# Tuning a minibinder against a halobacterial DUF5615 protein

The target is a DUF5615 domain-containing protein from Halobacteria. The site lies mostly near its C-terminus, where a helix and the loops beyond it mix hydrophobic and charged side chains.

Target sequence: MQILADTNVPDEYVSALRGDGHTVVYSRDITQLGPEASDAAITEYAESEGYAILSTDVSDFSERDATVPILVAPQDMSGGDVRAAVARLAALPFDPAETEPIWLTGL

Starting minibinder, 67 residues: SQRDENLLFLAVNLAETIKQQRERGRKASEKIKEKVREAVKKIKKSDDPKVQEKFKKVEDEIEKVLQ

Backbone model:
Amino acid sequence: MQILADTNVPDEYVSALRGDGHTVVYSRDITQLGPEASDAAITEYAESEGYAILSTDVSDFSERDATVPILVAPQDMSGGDVRAAVARLAALPFDPAETEPIWLTGL
Amino acid sequence: SQRDENLLFLAVNLAETIKQQRERGRKASEKIKEKVREAVKKIKKSDDPKVQEKFKKVEDEIEKVLQ
Repeated sequence: MQILADTNVPDEYVSALRGDGHTVVYSRDITQLGPEASDAAITEYAESEGYAILSTDVSDFSERDATVPILVAPQDMSGGDVRAAVARLAALPFDPAETEPIWLTGL
Repeated sequence: SQRDENLLFLAVNLAETIKQQRERGRKASEKIKEKVREAVKKIKKSDDPKVQEKFKKVEDEIEKVLQ
């Protein structure tokens, strides 16, 4: 999976997802975006390049009609929890595209 | 079974999504609610005692978010 991580995503999450073979890139490292890009700019880039968006703050993307998955992982999760959540979503016949942001933690 | 455990995890994560959107004054789509209902229906039919035990702990909260 291609994943565009918001600036505040812990390195632990990115490392864990890369360990499962995902392509994970921080939005701050994208030349067209940089560290101060708006949520709209991040979303447009993700849509044009086929990235799912990973965020720790649901309010950043909660009001968007994105055509790519938006995954929410609060900062108190472990990298292992994030990795397992993404793997489980990908293993089911479920298309998260065109859905609301998906919270990666449980009840 | 692994399939039944993955279905329970999906139902829990999607129910959490519905709960979080509701707490922010937003309506969850009927599409996401229907996916939770479908998963719950399959989970209720599971003969896996580990899955049933875990489901019993979260069942009331899931039904509450579907209202």

Nothing here is measured: all structures and effects on binding are computed predictions. Each round mutates the baseline, meaning the best design so far, and mutated residues always belong to the binder.

## Round 1: Asn13 to Met, Ala28 to Pro, Lys54 to Leu

With these mutations, predicted affinity goes up, and they become the baseline. The starting design has no reliable placement on the target, but now Met13, in helix 1, rests against the target's Leu89, Leu104 and Thr105. Pro28, in a loop, only grazes target Glu100, and Leu54 in helix 3 makes no lasting contact. Putting a hydrophobic side chain among leucines is a plausible cause, though its effect is not isolated.

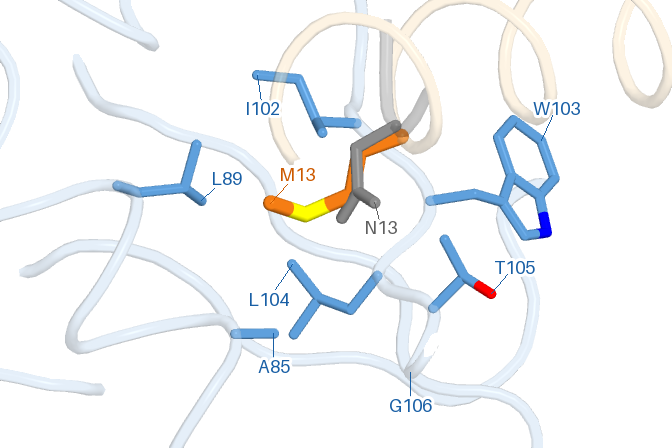
Asn13 to Met, with the old side chain gray, the new one orange, and target residues including Leu89, Leu104 and Thr105 blue. Dashes in these pictures mark polar contacts in a single prediction; some don't hold up in repeat predictions, and the text doesn't count them.

## Round 2: Phe9 to Asp, Gln20 to Trp, Arg24 to Trp

These helix 1 mutations are expected to weaken binding greatly. In the baseline, Phe9 lies against the target's Arg88 and Leu107, while Gln20 and Arg24 meet its Trp103. The variant has no convincing bound position. A charge beside leucine may be costly, and the bulky tryptophans may not fit.

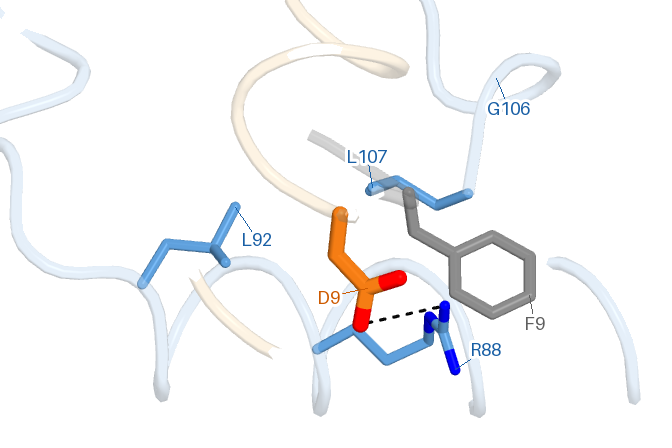
Phe9 to Asp beside target Arg88, Leu92 and Leu107.

## Round 3: Gln2 to Thr, Ile32 to Arg

For this binder, the pair is predicted to hinder binding severely. Gln2, early in helix 1, only brushes target Arg88, whereas Ile32 in helix 2 sits against target Glu100. Arginine might seem a good partner for glutamate, yet the binder no longer docks reliably. Compact hydrophobic packing may matter more here.

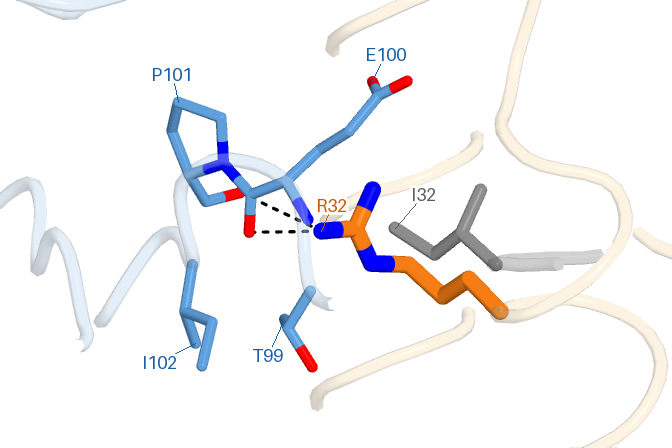
Ile32 to Arg near target Thr99, Glu100 and Ile102.

## Round 4: Leu10 to Met, Met13 to Ile, Gln21 to Asn

Predicted affinity goes down with these helix 1 changes, and the binder's placement becomes uncertain. Baseline Leu10 contacts the target's Leu92 and Phe94, while Gln21 hardly reaches its Glu100. Positions 10 and 13 stay hydrophobic, so shape may be the issue: branched isoleucine lacks methionine's flexible reach.

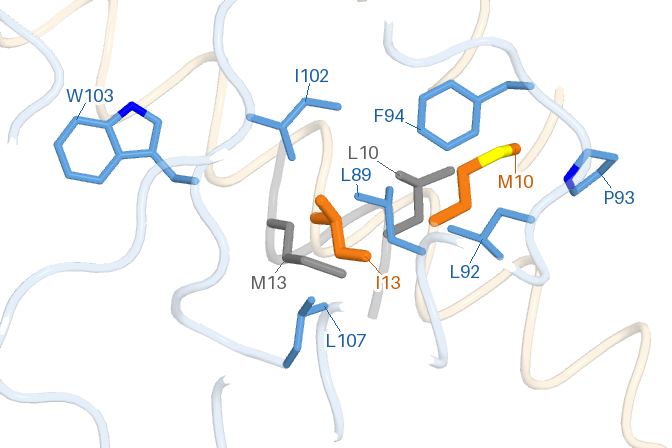
Met13 to Ile and Leu10 to Met among target Leu89, Leu92, Phe94 and Ile102.

## Round 5: Asn6 to Met, Met13 to Val

This pair is expected to weaken binding sharply. Methionine cannot reproduce the hydrogen bond from Asn6, in helix 1, to target Arg88, and valine is probably too short for the target leucines that Met13 reaches. No dependable complex emerges, and either change could be responsible.

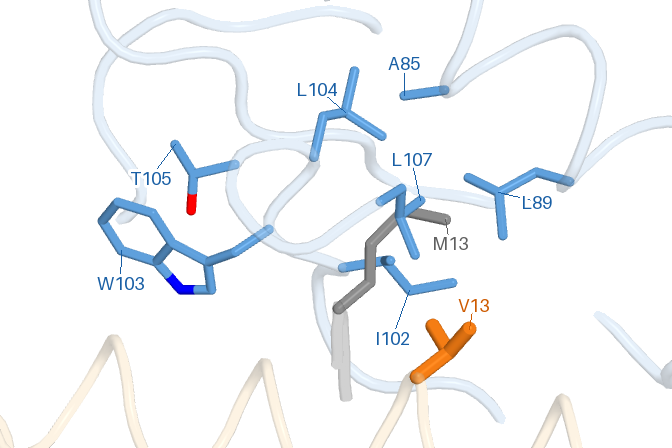
Met13 to Val facing target Ala85, Leu89, Ile102 and Leu104.

## Round 6: Thr17 to Ile, Gln21 to Phe, Arg26 to Gln

Here the mutations strongly hinder modelled binding. Baseline Thr17, in helix 1, hydrogen-bonds to the backbone of target Trp103, and loop residue Arg26 to target Ser62. Isoleucine lacks threonine's hydroxyl, glutamine shortens the reach at 26, and Phe21 adds a ring near target Glu100. Lost polar pairing may explain why the binder has no clear placement.

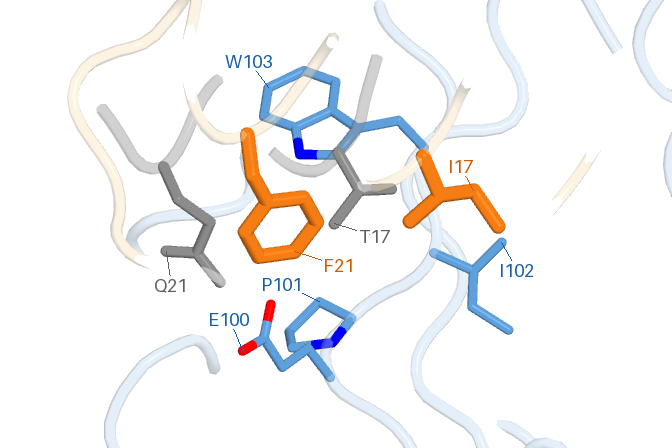
Thr17 to Ile and Gln21 to Phe along target Glu100 through Trp103.

## Round 7: Phe9 to Ala, Val58 to Tyr

Predicted affinity rises substantially, and both mutations join the baseline. Ala9 gives up phenylalanine's contact with target Arg88 but still meets target Leu107. In helix 3, Tyr58 presses against that same leucine, which valine scarcely reaches.

Elsewhere, Met13 gains target Ala85 and Arg26 gains target Glu63, while binder Val12 loses Leu107. Less bulk at 9 may let helix 1 settle as tyrosine covers the leucine, but their contributions cannot be separated.

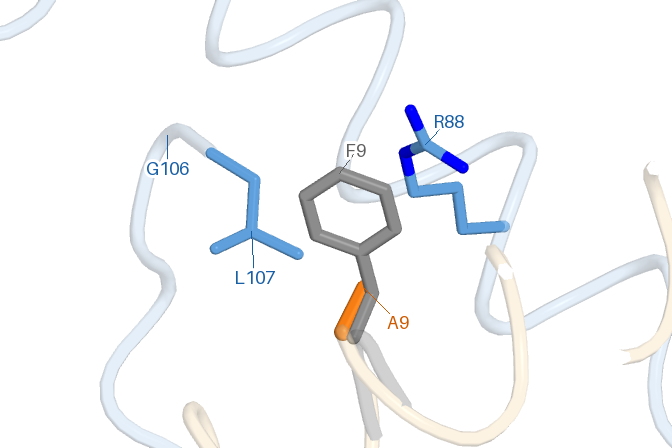
Phe9 to Ala beside target Arg88, Gly106 and Leu107.

## Round 8: Leu7 to Tyr, Ala9 to Glu

These helix 1 mutations are expected to weaken binding. Tyr7 keeps leucine's contact with target Leu92. Glu9 trades target Leu107 for Arg88 without forming a salt bridge, and binder Asn6 loses its hydrogen bond to that arginine. The disturbance seems to outweigh gains elsewhere, including a salt bridge from Lys35 to target Glu98.

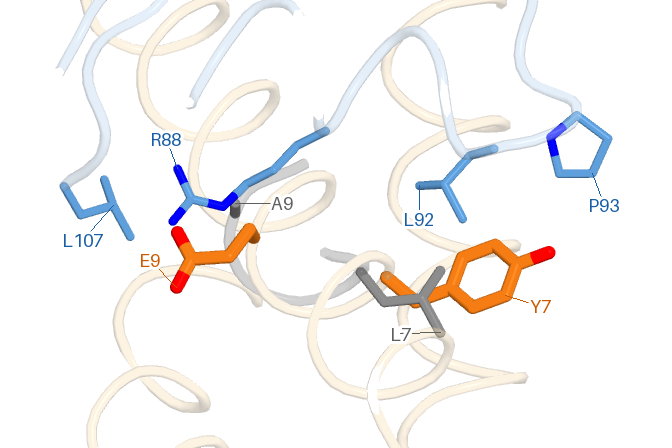
Ala9 to Glu and Leu7 to Tyr near target Arg88, Leu92 and Leu107.

## Round 9: Gln20 to Glu, Lys31 to Glu

For this binder, the added acids are predicted to hinder binding badly, leaving no trustworthy complex. Baseline Gln20 leans on target Trp103, and Lys31 in helix 2 forms a salt bridge with target Glu98. Reversing the charge at 31 probably turns attraction into repulsion, though Glu20 may contribute.

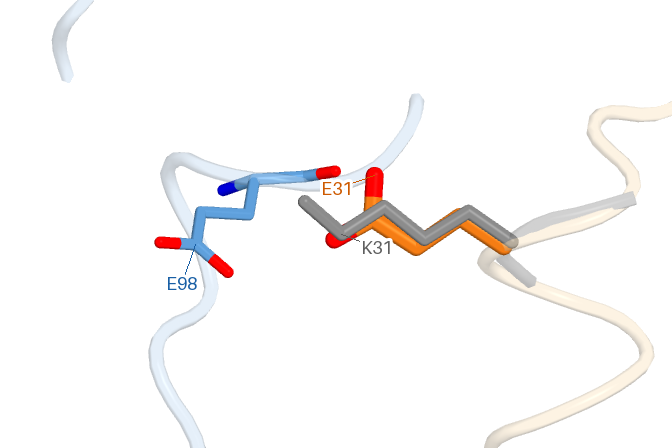
Lys31 to Glu near target Glu98, with the variant overlaid on the earlier design's pose.

## Round 10: Glu5 to Gln, Asn6 to Leu

Predicted affinity falls steeply with this pair, and docking becomes uncertain. Glu5, in helix 1, only skims the target's Arg88 and Leu107, so Asn6 is the likelier loss. Leucine is similar in size but cannot hydrogen-bond to the arginine, just like methionine in round 5.

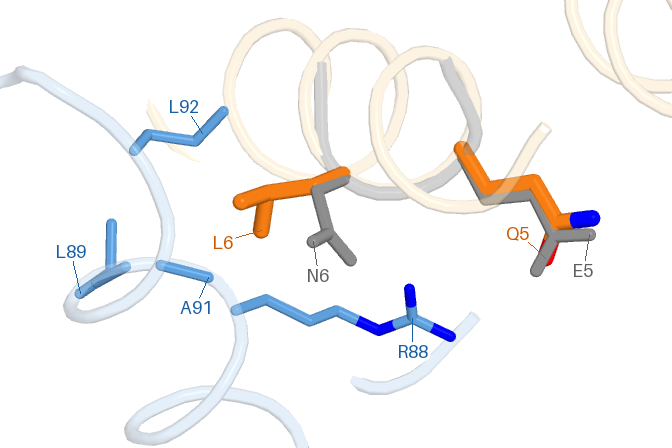
Asn6 to Leu and Glu5 to Gln near target Arg88 and Leu92, overlaid on the earlier design's pose.

## Round 11: Glu5 to Tyr, Lys35 to Tyr, Glu38 to Lys

Together these are expected to weaken binding greatly. In the baseline's helix 2, Lys35 touches target Phe94 and Glu38 has no consistent partner, while Glu5 sits at the interface's edge. The variant cannot be placed reliably, and these contacts do not explain why.

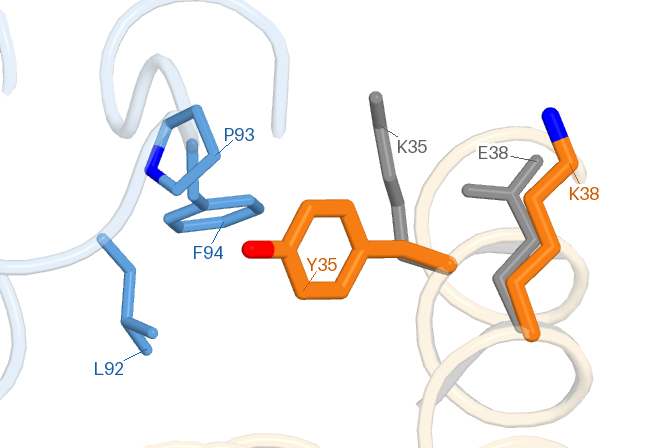
Lys35 to Tyr and Glu38 to Lys with target Leu92, Pro93 and Phe94, overlaid on the earlier design's pose.

## Round 12: Leu7 to Met, Leu8 to Lys

In this binder, the pair severely hinders modelled binding. The helix 1 leucines at 7 and 8 contact the target's Leu92 and Leu107, respectively. Methionine preserves the oily character, but lysine brings a charge to a hydrophobic contact, perhaps explaining the lack of a settled complex.

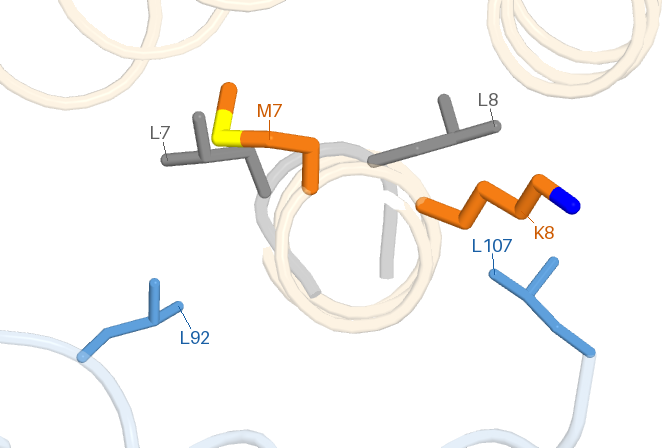
Leu8 to Lys and Leu7 to Met near target Leu92 and Leu107, overlaid on the earlier design's pose.

## Round 13: Glu5 to Arg, Arg24 to Lys

Predicted affinity drops sharply, and no clear binding position remains. Baseline Arg24 rests on the target's Val58; lysine keeps the charge but loses the flat, hydrogen-bonding tip. Meanwhile, Arg5 could repel target Arg88. Either could account for the decline.

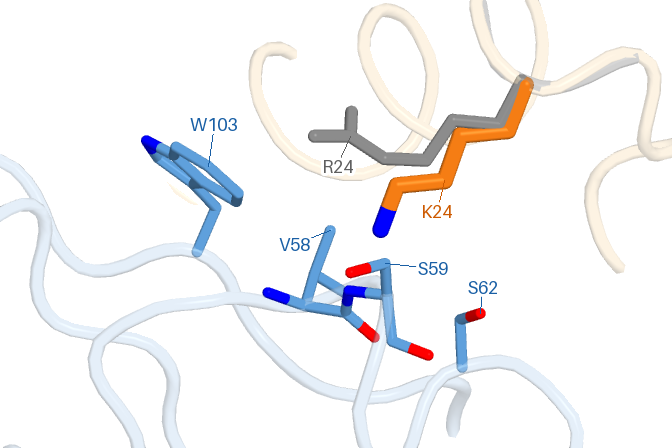
Arg24 to Lys near target Val58, Ser62 and Trp103, overlaid on the earlier design's pose.

## Round 14: Met13 to Trp, Ser29 to Tyr

These larger side chains are expected to weaken binding considerably. Met13 nestles among the target's Ala85, Leu89 and Leu104, and loop residue Ser29 hydrogen-bonds to target Glu100 through both backbone and side chain. The variant docks unconvincingly, possibly because rigid rings crowd these spots.

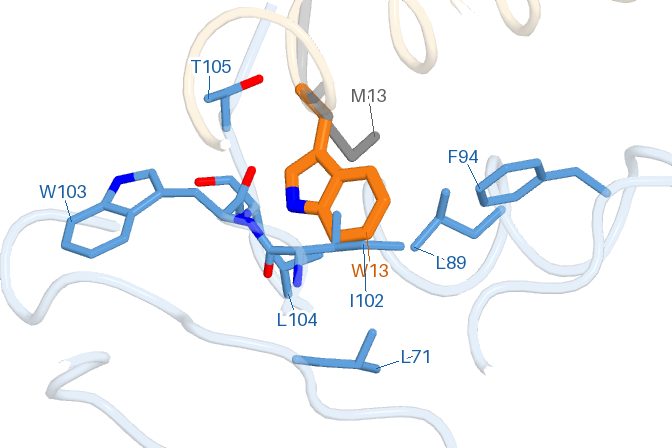
Met13 to Trp among target Leu89, Phe94, Ile102 and Leu104, overlaid on the earlier design's pose.

## Round 15: Ala9 to Phe, Gln20 to His, Ser29 to Gly

For this binder, the trio is predicted to hinder binding greatly. Phe9 regains target Arg88, and His20 still meets target Trp103. Gly29 keeps the backbone hydrogen bond to target Glu100 but loses serine's side-chain bond.

Binder Asn6 also loses its hydrogen bond to Arg88, and Glu16 leaves the target's Trp103 and Thr105. Similar losses in round 8 suggest that bulk at position 9 unsettles helix 1.

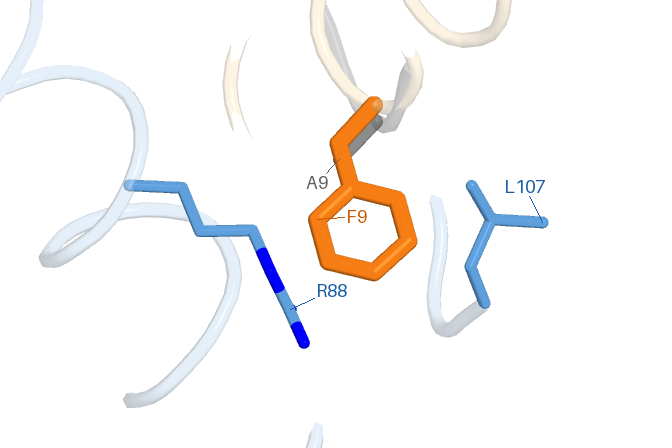
Ala9 to Phe beside target Arg88 and Leu107.

## Round 16: Asn6 to Glu, Lys35 to Tyr, Glu61 to Leu

Predicted affinity climbs substantially, and all three mutations enter the baseline. Glu6 turns the hydrogen bond with target Arg88 into a salt bridge. Tyr35 spreads across the target's Leu92, Pro93 and Phe94, a nonpolar patch suited to a ring, where lysine reaches only Phe94. Position 61, in helix 3, has no stable target contact before or after.

Nearby packing adjusts, with Met13 exchanging target Leu89 for Ile102. Tyr35 also appears in round 11's much poorer variant, so it does not guarantee a gain by itself.

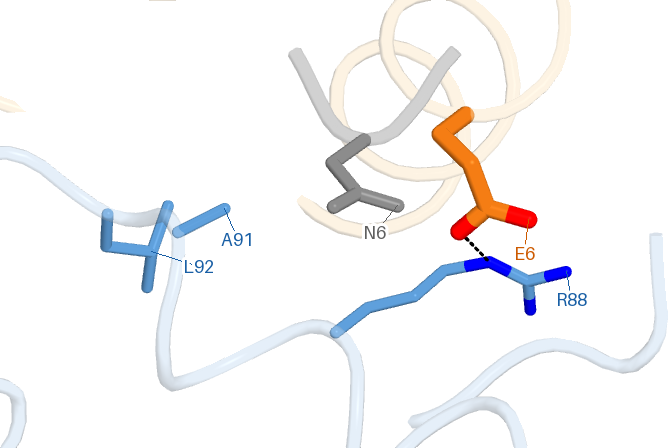
Asn6 to Glu beside target Arg88, Ala91 and Leu92.

## Round 17: Thr17 to Met, Pro28 to Lys

This pair is expected to weaken binding greatly. Met17 reaches the target's Leu89, Ile102 and Leu107 but gives up the hydrogen bond to its Trp103 backbone. Lys28 gains a backbone hydrogen bond to target Glu100. However, the binder shifts, and Glu6 loses its salt bridge to target Arg88. Together with round 6, this suggests that threonine's hydroxyl helps hold helix 1 in register.

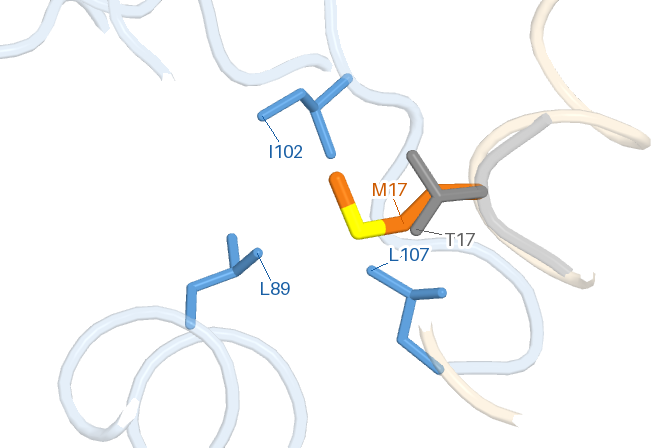
Thr17 to Met near target Leu89, Ile102 and Leu107, with the old binder overlaid on the new pose.

## The resulting design

The best design comes from round 16 and carries the mutations of rounds 1, 7 and 16. It is predicted to bind far better than the start, with a confidently modelled interface.

Final sequence: SQRDEELLALAVMLAETIKQQRERGRKPSEKIKEYVREAVKKIKKSDDPKVQELFKKYEDLIEKVLQ

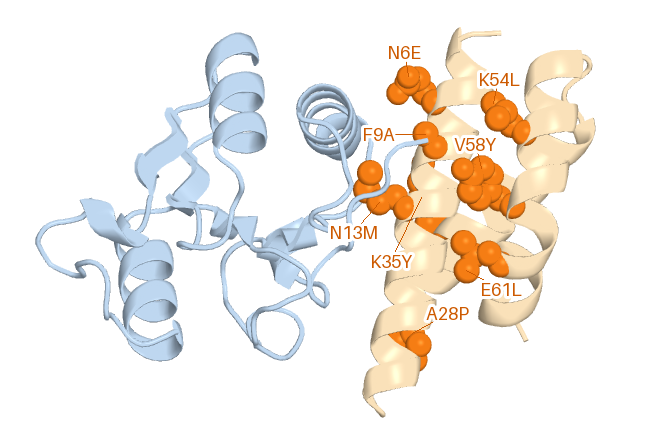
The final complex, with the target pale blue, the binder pale orange, and side chains that differ from the start as orange spheres.

## What this target wants from a binder

The predictions favor a hydrophobic face on helix 1, secured by polar contacts. Flexible Met13 fits against the target's Ala85, Ile102 and Leu104, while Leu10 and Leu14 meet its Leu92 and Phe94. Leu8, a small Ala9, Val12 and helix 3's Tyr58 gather around target Leu107. From helix 2, hydrophobic Ile32 and aromatic Tyr35 cover the region around target Phe94.

The favored polar partners are an acid at 6 for target Arg88, threonine at 17 for the target's Trp103 backbone, arginine at 24 for target Glu63 and lysine at 31 for target Glu98. The backbone at 29 hydrogen-bonds to target Glu100.

The predictions disfavor bulk or acid at 9, branched or very large residues at 13, nonpolar replacements at 6 and 17, positive charges at 8 and 32, and charge reversal at 31. Because every round changes several residues, each preference remains an inference.